We start with an antibody Fv whose heavy CDR-H3 loop lies against the helices of a globin domain-containing protein from Hymenoptera, with light CDR-L2 on the neighbouring loops. Nothing here is measured; every structure and outcome is computed.

Our target is: MGSSVSLFWGSANDNVLDPATGLTGRQKKLVQNMWAVVRKEPIPNGVAIMLAYFKKYPEYQKVFTHFKDVPLEELSANKKFQAHCLNIVTALNNVIDSINDPALLEANLVAIGERHHRRGQTKEQFLHLKEVIAEVLRQKLGAKFTAETAEAWNKTIDAAYTGIFQPFST

Our starting design is: VH: EVQLVESGGGLVQPGGSLRLSCAASGFKIKYYIIHWVRQAPGKGLEWVASIYPKDGSTSYADSVKGRFTISADTSKNTAYLQMNSLRAEDTAVYYCARELILIRIKIFVYWGQGTLVTVSS VL: DIQMTQSPSSLSASVGDRVTITCRASQSIGDNLAWYQQKPGKAPKLLIYSYNLLWSGVPSRFSGSRSGTDFTLTISSLQPEDFATYYCQQGYSSNNLRITFGQGTKVEIK

Folding the sequences together gives this model.
């Protein structure tokens, strides 16, 4: 008849593609496991991401009225900057924590998109941020940021951007 | 909370017209594909029409093409189904339904409770 | 249009029974099949999408499988709240193909 639940159930969907995210169960586990390490140090890692972003794209610092004129070498100690960086990590936490719940994921992503679109932020700014986050993760994690994990991460961010970009220009 | 509420159903003679409304709350219909799905008494589900209000694109089942028009008023957060030249076989409960943004296949996640249309002499 | 043929059209079962419902597509639809549950007087509820992915809050006794164009919904141990009509549905995301439902399978208490 049917199988009973056992200790060996739990990998049944590892190779099945979830069309909501474009990720397999295995890829979701890789992203969740990698991010669990990163989220243990949310301020240092958020600061690393945002400093790398402003170094590569200096004009994007001007969008942030509270620290648009703060020199890069002073930003890491600035408490308002640290609070903003923490908010970015928290947003990523919410995306990754809802990766198996498409309705919750959608709700989180649309809210982010409406807020940022209302503030005049663009798709290009988000796409450059995706590039920068991947570079920082590679530097931070080294060999642990495998090609397979990087692919899963990029697919996760692509799925998130589909929802975030909905209120952006037609 | 996402909600869809249909209204405008009732009794109408063959050849007549009726307009159904689907009032949405908890989301902006501009950014979502909205569908009408009907169910004749004692029968199965039949997709009728779809609209994507952001770009205005529509599609229709062959059984209603040329007789029904789907539309949306984003300022009222409401979709509509204008039904003309009604026939007895159009008798059904009419549901409106919404897709998720993220899914690459067409599935109906949120449904209204339906409104009954009866076409009878 | 792609035809979706469900079988059986109805079945009688007892609480605790294993129930299997089959849906056949008239042509390949890949993984693009959903299952819905509908109780009298209520709108359908999504159970499964992409043939075997459980929707949020759906009990683990529900499962889906595929062999080619044949799709199966299984209820491993039928509960009182599972007596309902079940529909399969296909919907391609890649073009103008229209959405179609199976004719339904009514699961009744024995």
């Amino acid at each position: 008849m049917g199988s009973s639940v056992s200790l060996f159930w739990g990998s049944a969907n590892d190779n099945v593609l979830d069309p909501a995210t474009g990720l397999t169960g295995r890829q979701k586990k890789l992203v969740q496991n990698m991010w669990a390490v990163v989220r243990k140090e949310p301020i240092p890692n958020g600061v690393a991401i945002m400093l790398a972003y402003f170094k590569k794209y200096p004009e994007y610092q001007k969008v942030f009225t509270h620290f648009k004129d703060v020199p890069l070498e002073e930003l890491s100690a600035n408490k308002k900057f640290q609070a903003h960086c923490l908010n970015i990590v928290t947003a990523l936490n919410n995306v990754i924590d809802s990766i198996n719940d498409p309705a919750l994921l959608e709700a989180n992503l649309v809210a982010i998109g409406e807020r940022h679109h209302r503030r005049g932020q663009t798709k290009e700014q988000f796409l450059h941020l995706k590039e920068v986050i991947a570079e920082v993760l590679r530097q931070k994690l080294g060999a642990k940021f495998t090609a397979e994990t990087a692919e899963a991460w990029n697919k996760t961010i692509d799925a998130a951007y589909t929802g975030i970009f909905q209120p952006f220009s037609t | 909370e996402v909600q869809l509420v249909e209204s405008g159903g009732g009794l109408v003679q063959p050849g007549g017209s009726l307009r159904l409304s689907c009032a949405a709350s908890g989301f902006k219909i501009k950014y979502y594909i909205i569908h009408w799905v009907r169910q004749a008494p004692g029968k199965g589900l039949e997709w009728v029409a779809s609209i994507y209000p952001k770009d205005g694109s529509t599609s229709y089942a062959d059984s209603v093409k040329g007789r029904f028009t789907i539309s949306a008023d984003t300022s009222k957060n409401t979709a509509y189904l204008q039904m003309n030249s009604l026939r007895a076989e159009d008798t059904a409960v009419y549901y409106c339904a919404r897709e998720l943004i993220l899914i690459r296949i067409k599935i109906f996640v949120y449904w209204g409770q339906g409104t009954l249309v009866t076409v009878s002499s | 249009d792609i035809q979706m043929t469900q079988s059986p059209s109805s079945l009688s079962a007892s609480v605790g029974d294993r129930v299997t419902i089959t849906c056949r597509a008239s042509q390949s639809i890949g993984d693009n099949l959903a299952w819905y549950q509908q109780k009298p007087g209520k709108a359908p509820k999504l159970l499964i999408y992409s043939y075997n992915l459980l929707w949020s809050g759906v009990p683990s006794r529900f499962s889906g499988s595929r062999s080619g164009t044949d799709f199966t919904l299984t209820i491993s141990s039928l509960q009182p709240e599972d007596f309902a009509t079940y529909y399969c549905q296909q919907g391609y995301s890649s073009n103008n193909l229209r959405i179609t439902f199976g004719q339904g399978t009514k699961v009744e208490i024995k």

Numbering is sequential along each chain. Binder residues are labelled heavy or light; all others belong to the target. Heavy R98 forms a salt bridge with E106, heavy L102 sits among A20, L105, L109 and T162, and light W55 covers P102 and A103. Each candidate is compared with the best design so far, the parent.

When heavy L100H and heavy F108M are introduced, predicted binding improves. The histidine keeps the leucine's contacts with P102 and E106 and adds a hydrogen bond to the P102 backbone. Neither residue at heavy 108 holds onto the target. The new bond is a plausible cause, but the changes come together, and both go forward.

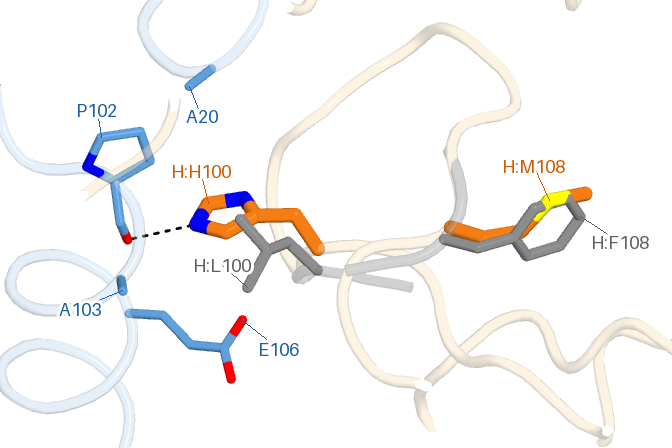
Heavy L100H and F108M near P102 and E106, with old side chains gray, new ones orange and target residues blue. The close-ups each come from a single predicted structure, whose polar contacts are dashed; some don't hold up in repeat predictions, and the text doesn't count them.

In the candidate with heavy L102D, light L53R and light S56R, predicted recognition is far poorer, with no reliable placement. Aspartate brings charge into the leucine's largely nonpolar pocket. The arginines replace a leucine against V16 and D18 and a serine hydrogen-bonded to D101 and the A103 backbone. Any of these could be costly.

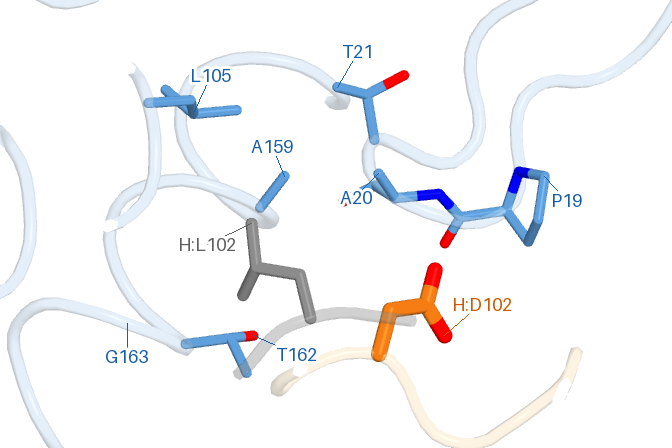
Heavy L102D overlaid on the parent's pose, near A20, L105 and T162.

With light W55L, the modelled complex weakens greatly, and its geometry becomes uncertain. The parent's tryptophan rests against P102. Proline rings stack well on aromatic faces, and leucine probably cannot replace that broad surface.

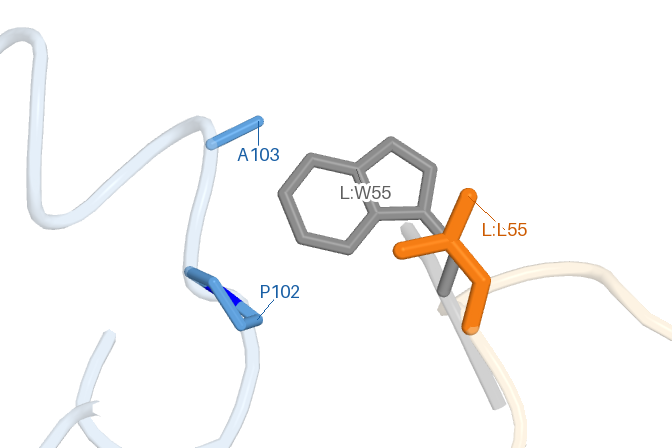
Light W55L beside P102 and A103.

When we introduce heavy Y31T and heavy Y32Q, predicted binding declines. The threonine hydrogen-bonds to Q166, but we lose the tyrosine lying over Q166 and P167, and the glutamine only grazes Q166. Despite new bonds elsewhere, heavy I101 loses its backbone bond to E106, suggesting that these rings help seat CDR-H3.

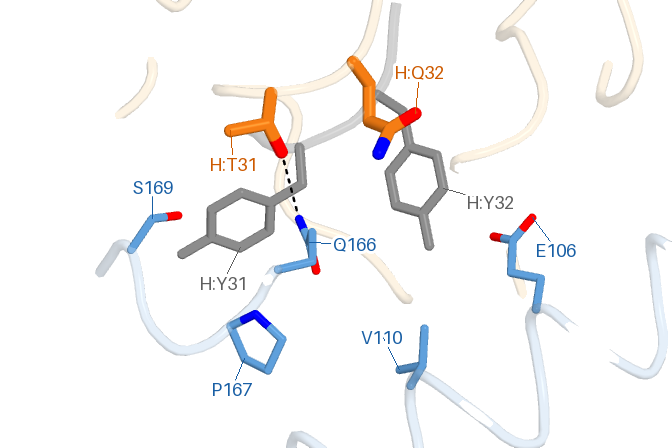
Heavy Y31T and Y32Q near E106, Q166 and P167.

In the light L53N candidate, computed recognition improves. Leucine lay against V16 and D18; asparagine instead hydrogen-bonds to the L17 backbone, and light W55 regains contact with A103. Some other contacts lapse, but a small amide seems to suit this loop's available backbone. This becomes the parent.

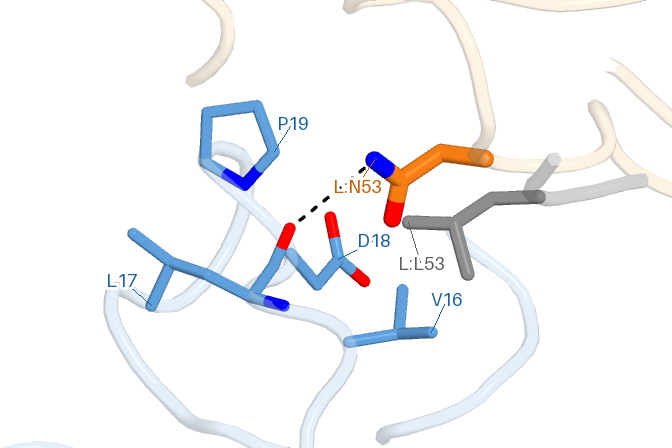
Light L53N beside V16, L17, D18 and P19.

With heavy L102G, heavy Y110F and light N53D, the predicted complex weakens sharply and has no dependable pose. Glycine removes the side chain filling the pocket, phenylalanine drops a hydroxyl at the interface's edge, and aspartate cannot donate a hydrogen bond as asparagine does. We cannot separate these effects.

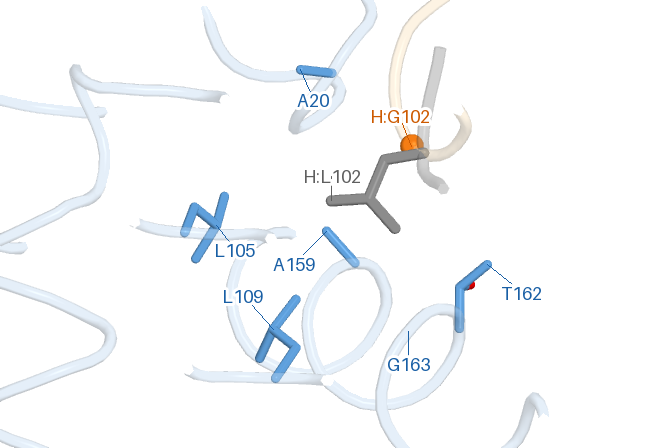
Heavy L102G overlaid on the parent's pose, near A20, L105 and L109.

When heavy Y32H, heavy R98Y and heavy I101E go in, predicted binding falls steeply, leaving the placement unresolved. Heavy 32 had only slight contacts. The other changes remove the salt bridge to E106 and put an acid beside that glutamate, so unfavorable charge is a reasonable suspect.

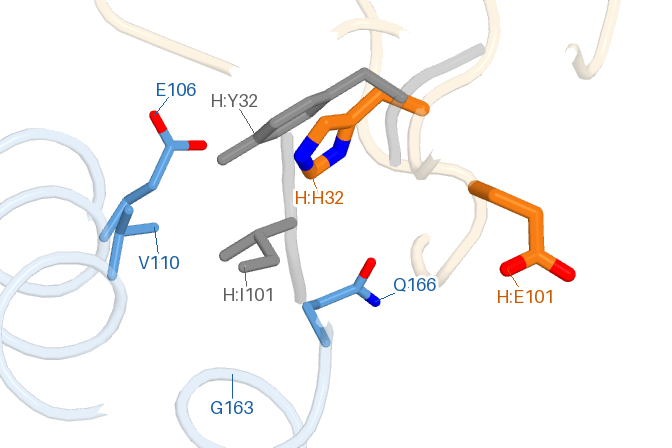
Heavy I101E and Y32H overlaid on the parent's pose, near E106, V110 and Q166.

In the candidate with heavy Y110E and light S56H, predicted recognition is much poorer. The tyrosine brushed A103 and E106; the glutamate finds no lasting partner in this acidic neighbourhood. Histidine still bonds to D101 but loses the serine's bond to the A103 backbone. Light Y49 and light W55 also shed contacts, perhaps because the larger residue disturbs the fit.

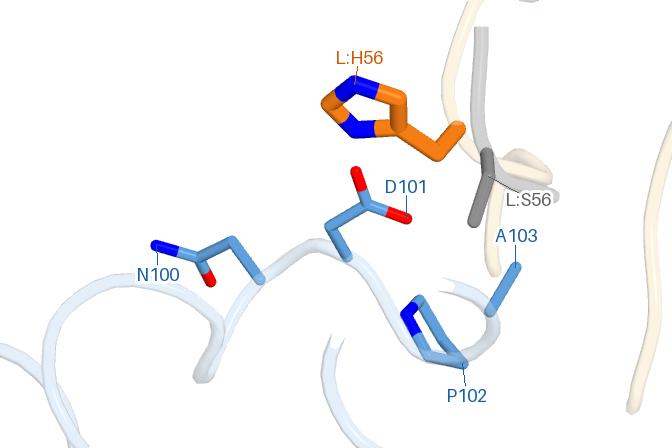
Light S56H beside D101, P102 and A103.

Following heavy K54T and heavy E99Y, the modelled complex weakens greatly, with no trustworthy pose. The lysine only skimmed Q166 and F168, and the glutamate E106, so the contacts do not explain a loss this large.

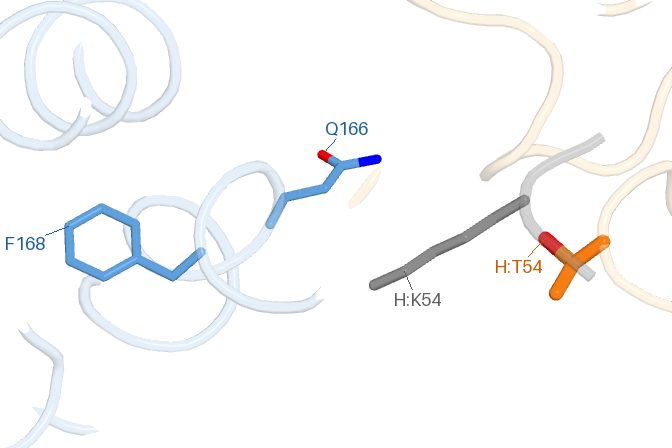
Heavy K54T near Q166 and F168.

When heavy Y32H is introduced alone, predicted binding declines. Faint contacts with E106 and V110 give way to a faint one with Q166, which explains little, though the larger ring may support its neighbours. The drop is smaller than in the earlier triple change, implicating heavy R98Y, heavy I101E or both there.

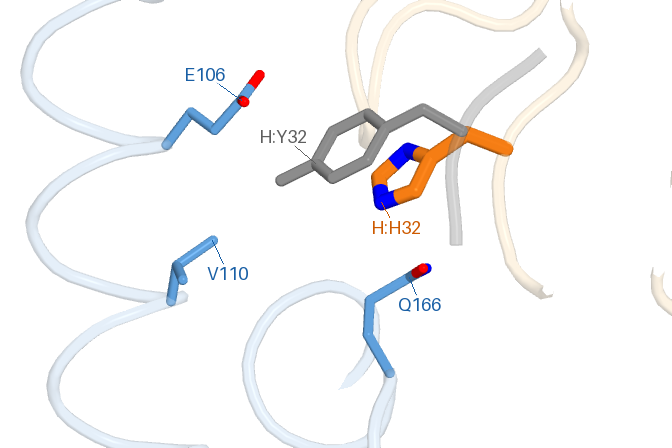
Heavy Y32H near E106, V110 and Q166.

In the candidate with heavy K54R and light S56E, computed recognition is far poorer. Arginine gains hydrogen bonds to the backbone of Q166 and F168. Glutamate, however, gives up the serine's bonds and sets a negative charge beside D101. That loss and repulsion probably outweigh the gain.

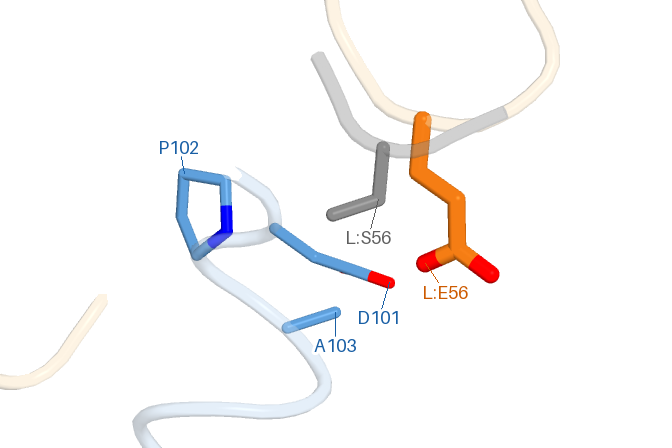
Light S56E beside D101, P102 and A103.

With heavy H100L, heavy I105P and light N53L, the predicted complex weakens severely and cannot be placed with confidence. The reversions remove the hydrogen bonds to the P102 and L17 backbones. Heavy I105 made no persistent contact, but proline there could reshape CDR-H3.

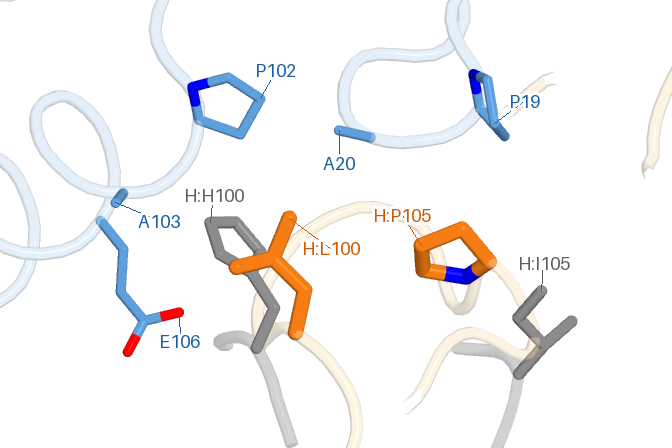
Heavy H100L and I105P, with P19, A20, P102 and E106.

When heavy I101V is introduced, predicted binding holds about steady. Valine keeps the backbone bond and packing with E106 while giving up G163 and Q166, so isoleucine's extra reach appears dispensable. The parent stays unchanged.

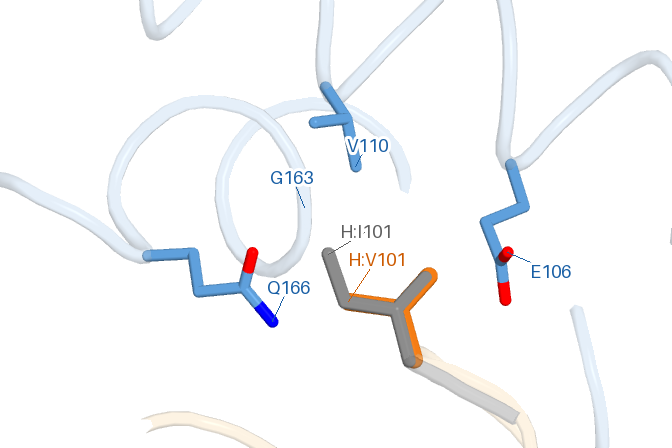
Heavy I101V near E106, G163 and Q166.

In the candidate with heavy K28T, heavy I101V and heavy R104K, predicted recognition improves. The threonine, like the lysine it replaces, hardly reaches E114. The new lysine brushes T162, where arginine had no stable contact. Valine alone was neutral, pointing to the other changes or the combination, though the contacts offer little explanation. All three go forward.

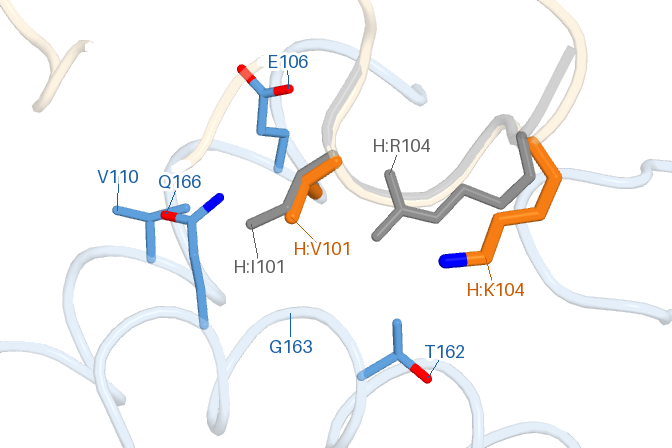
Heavy I101V and R104K near E106, T162 and Q166.

Owing to heavy I103L, the modelled complex weakens. Leucine keeps the contact with A20 and adds P19, so lost contacts are not the explanation. Isoleucine's branching near the backbone may suit the loop's shape better.

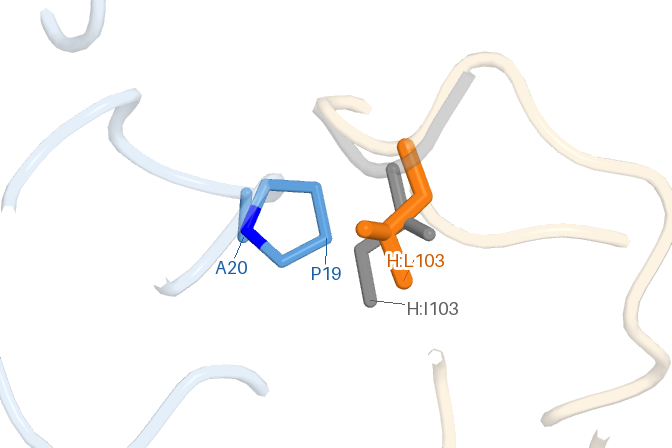
Heavy I103L beside P19 and A20.

When heavy Y31D, heavy Y110E and light S50T are introduced, predicted binding drops sharply, and no convincing pose emerges. We lose the ring over Q166 and P167, add an acid near E106, and enlarge the serine against P19. Each might contribute.

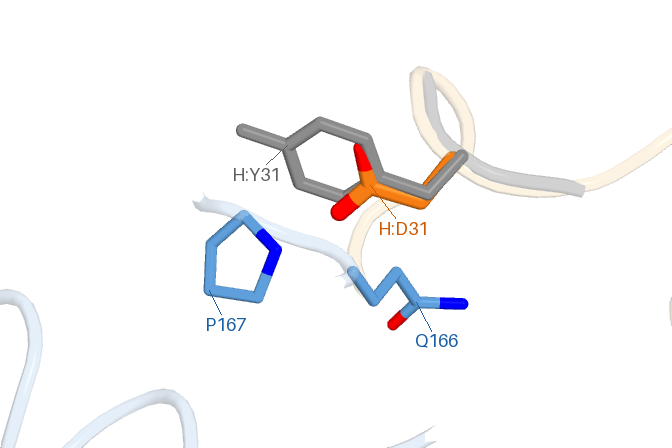
Heavy Y31D overlaid on the parent's pose, near Q166 and P167.

Our best design therefore carries heavy K28T, L100H, I101V, R104K and F108M, together with light L53N. It is predicted to bind far better than the start, with a confidently modelled interface.

Here is its sequence: VH: EVQLVESGGGLVQPGGSLRLSCAASGFTIKYYIIHWVRQAPGKGLEWVASIYPKDGSTSYADSVKGRFTISADTSKNTAYLQMNSLRAEDTAVYYCAREHVLIKIKIMVYWGQGTLVTVSS VL: DIQMTQSPSSLSASVGDRVTITCRASQSIGDNLAWYQQKPGKAPKLLIYSYNNLWSGVPSRFSGSRSGTDFTLTISSLQPEDFATYYCQQGYSSNNLRITFGQGTKVEIK

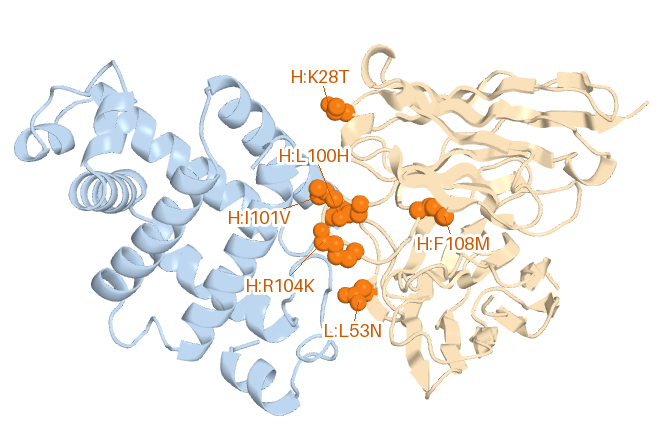
The final complex, with the target pale blue, the binder pale orange and changed side chains as orange spheres.

So what does this target want? The predictions favor a nonpolar core: leucine at heavy 102 among A20, L105, L109 and T162, isoleucine at heavy 103 against A20, and tryptophan at light 55 over P102. Tyrosines at heavy 31 and 32 flank Q166, and light Y49 meets D18 and P19. At E106, they favor arginine at heavy 98 and a backbone bond from valine or isoleucine at heavy 101.

Around that core, they favor compact hydrogen-bonding residues: histidine at heavy 100 for the P102 backbone, asparagine at light 53 for the L17 backbone, and serine at light 56 for D101 and A103. They disfavor shrinking those aromatic rings, emptying or charging the pocket, and adding acids near D18, D101 or E106. The evidence is clearest for light W55, light N53, heavy Y32 and heavy I103, each tested alone; most of the rest is inferred from contacts and combined changes.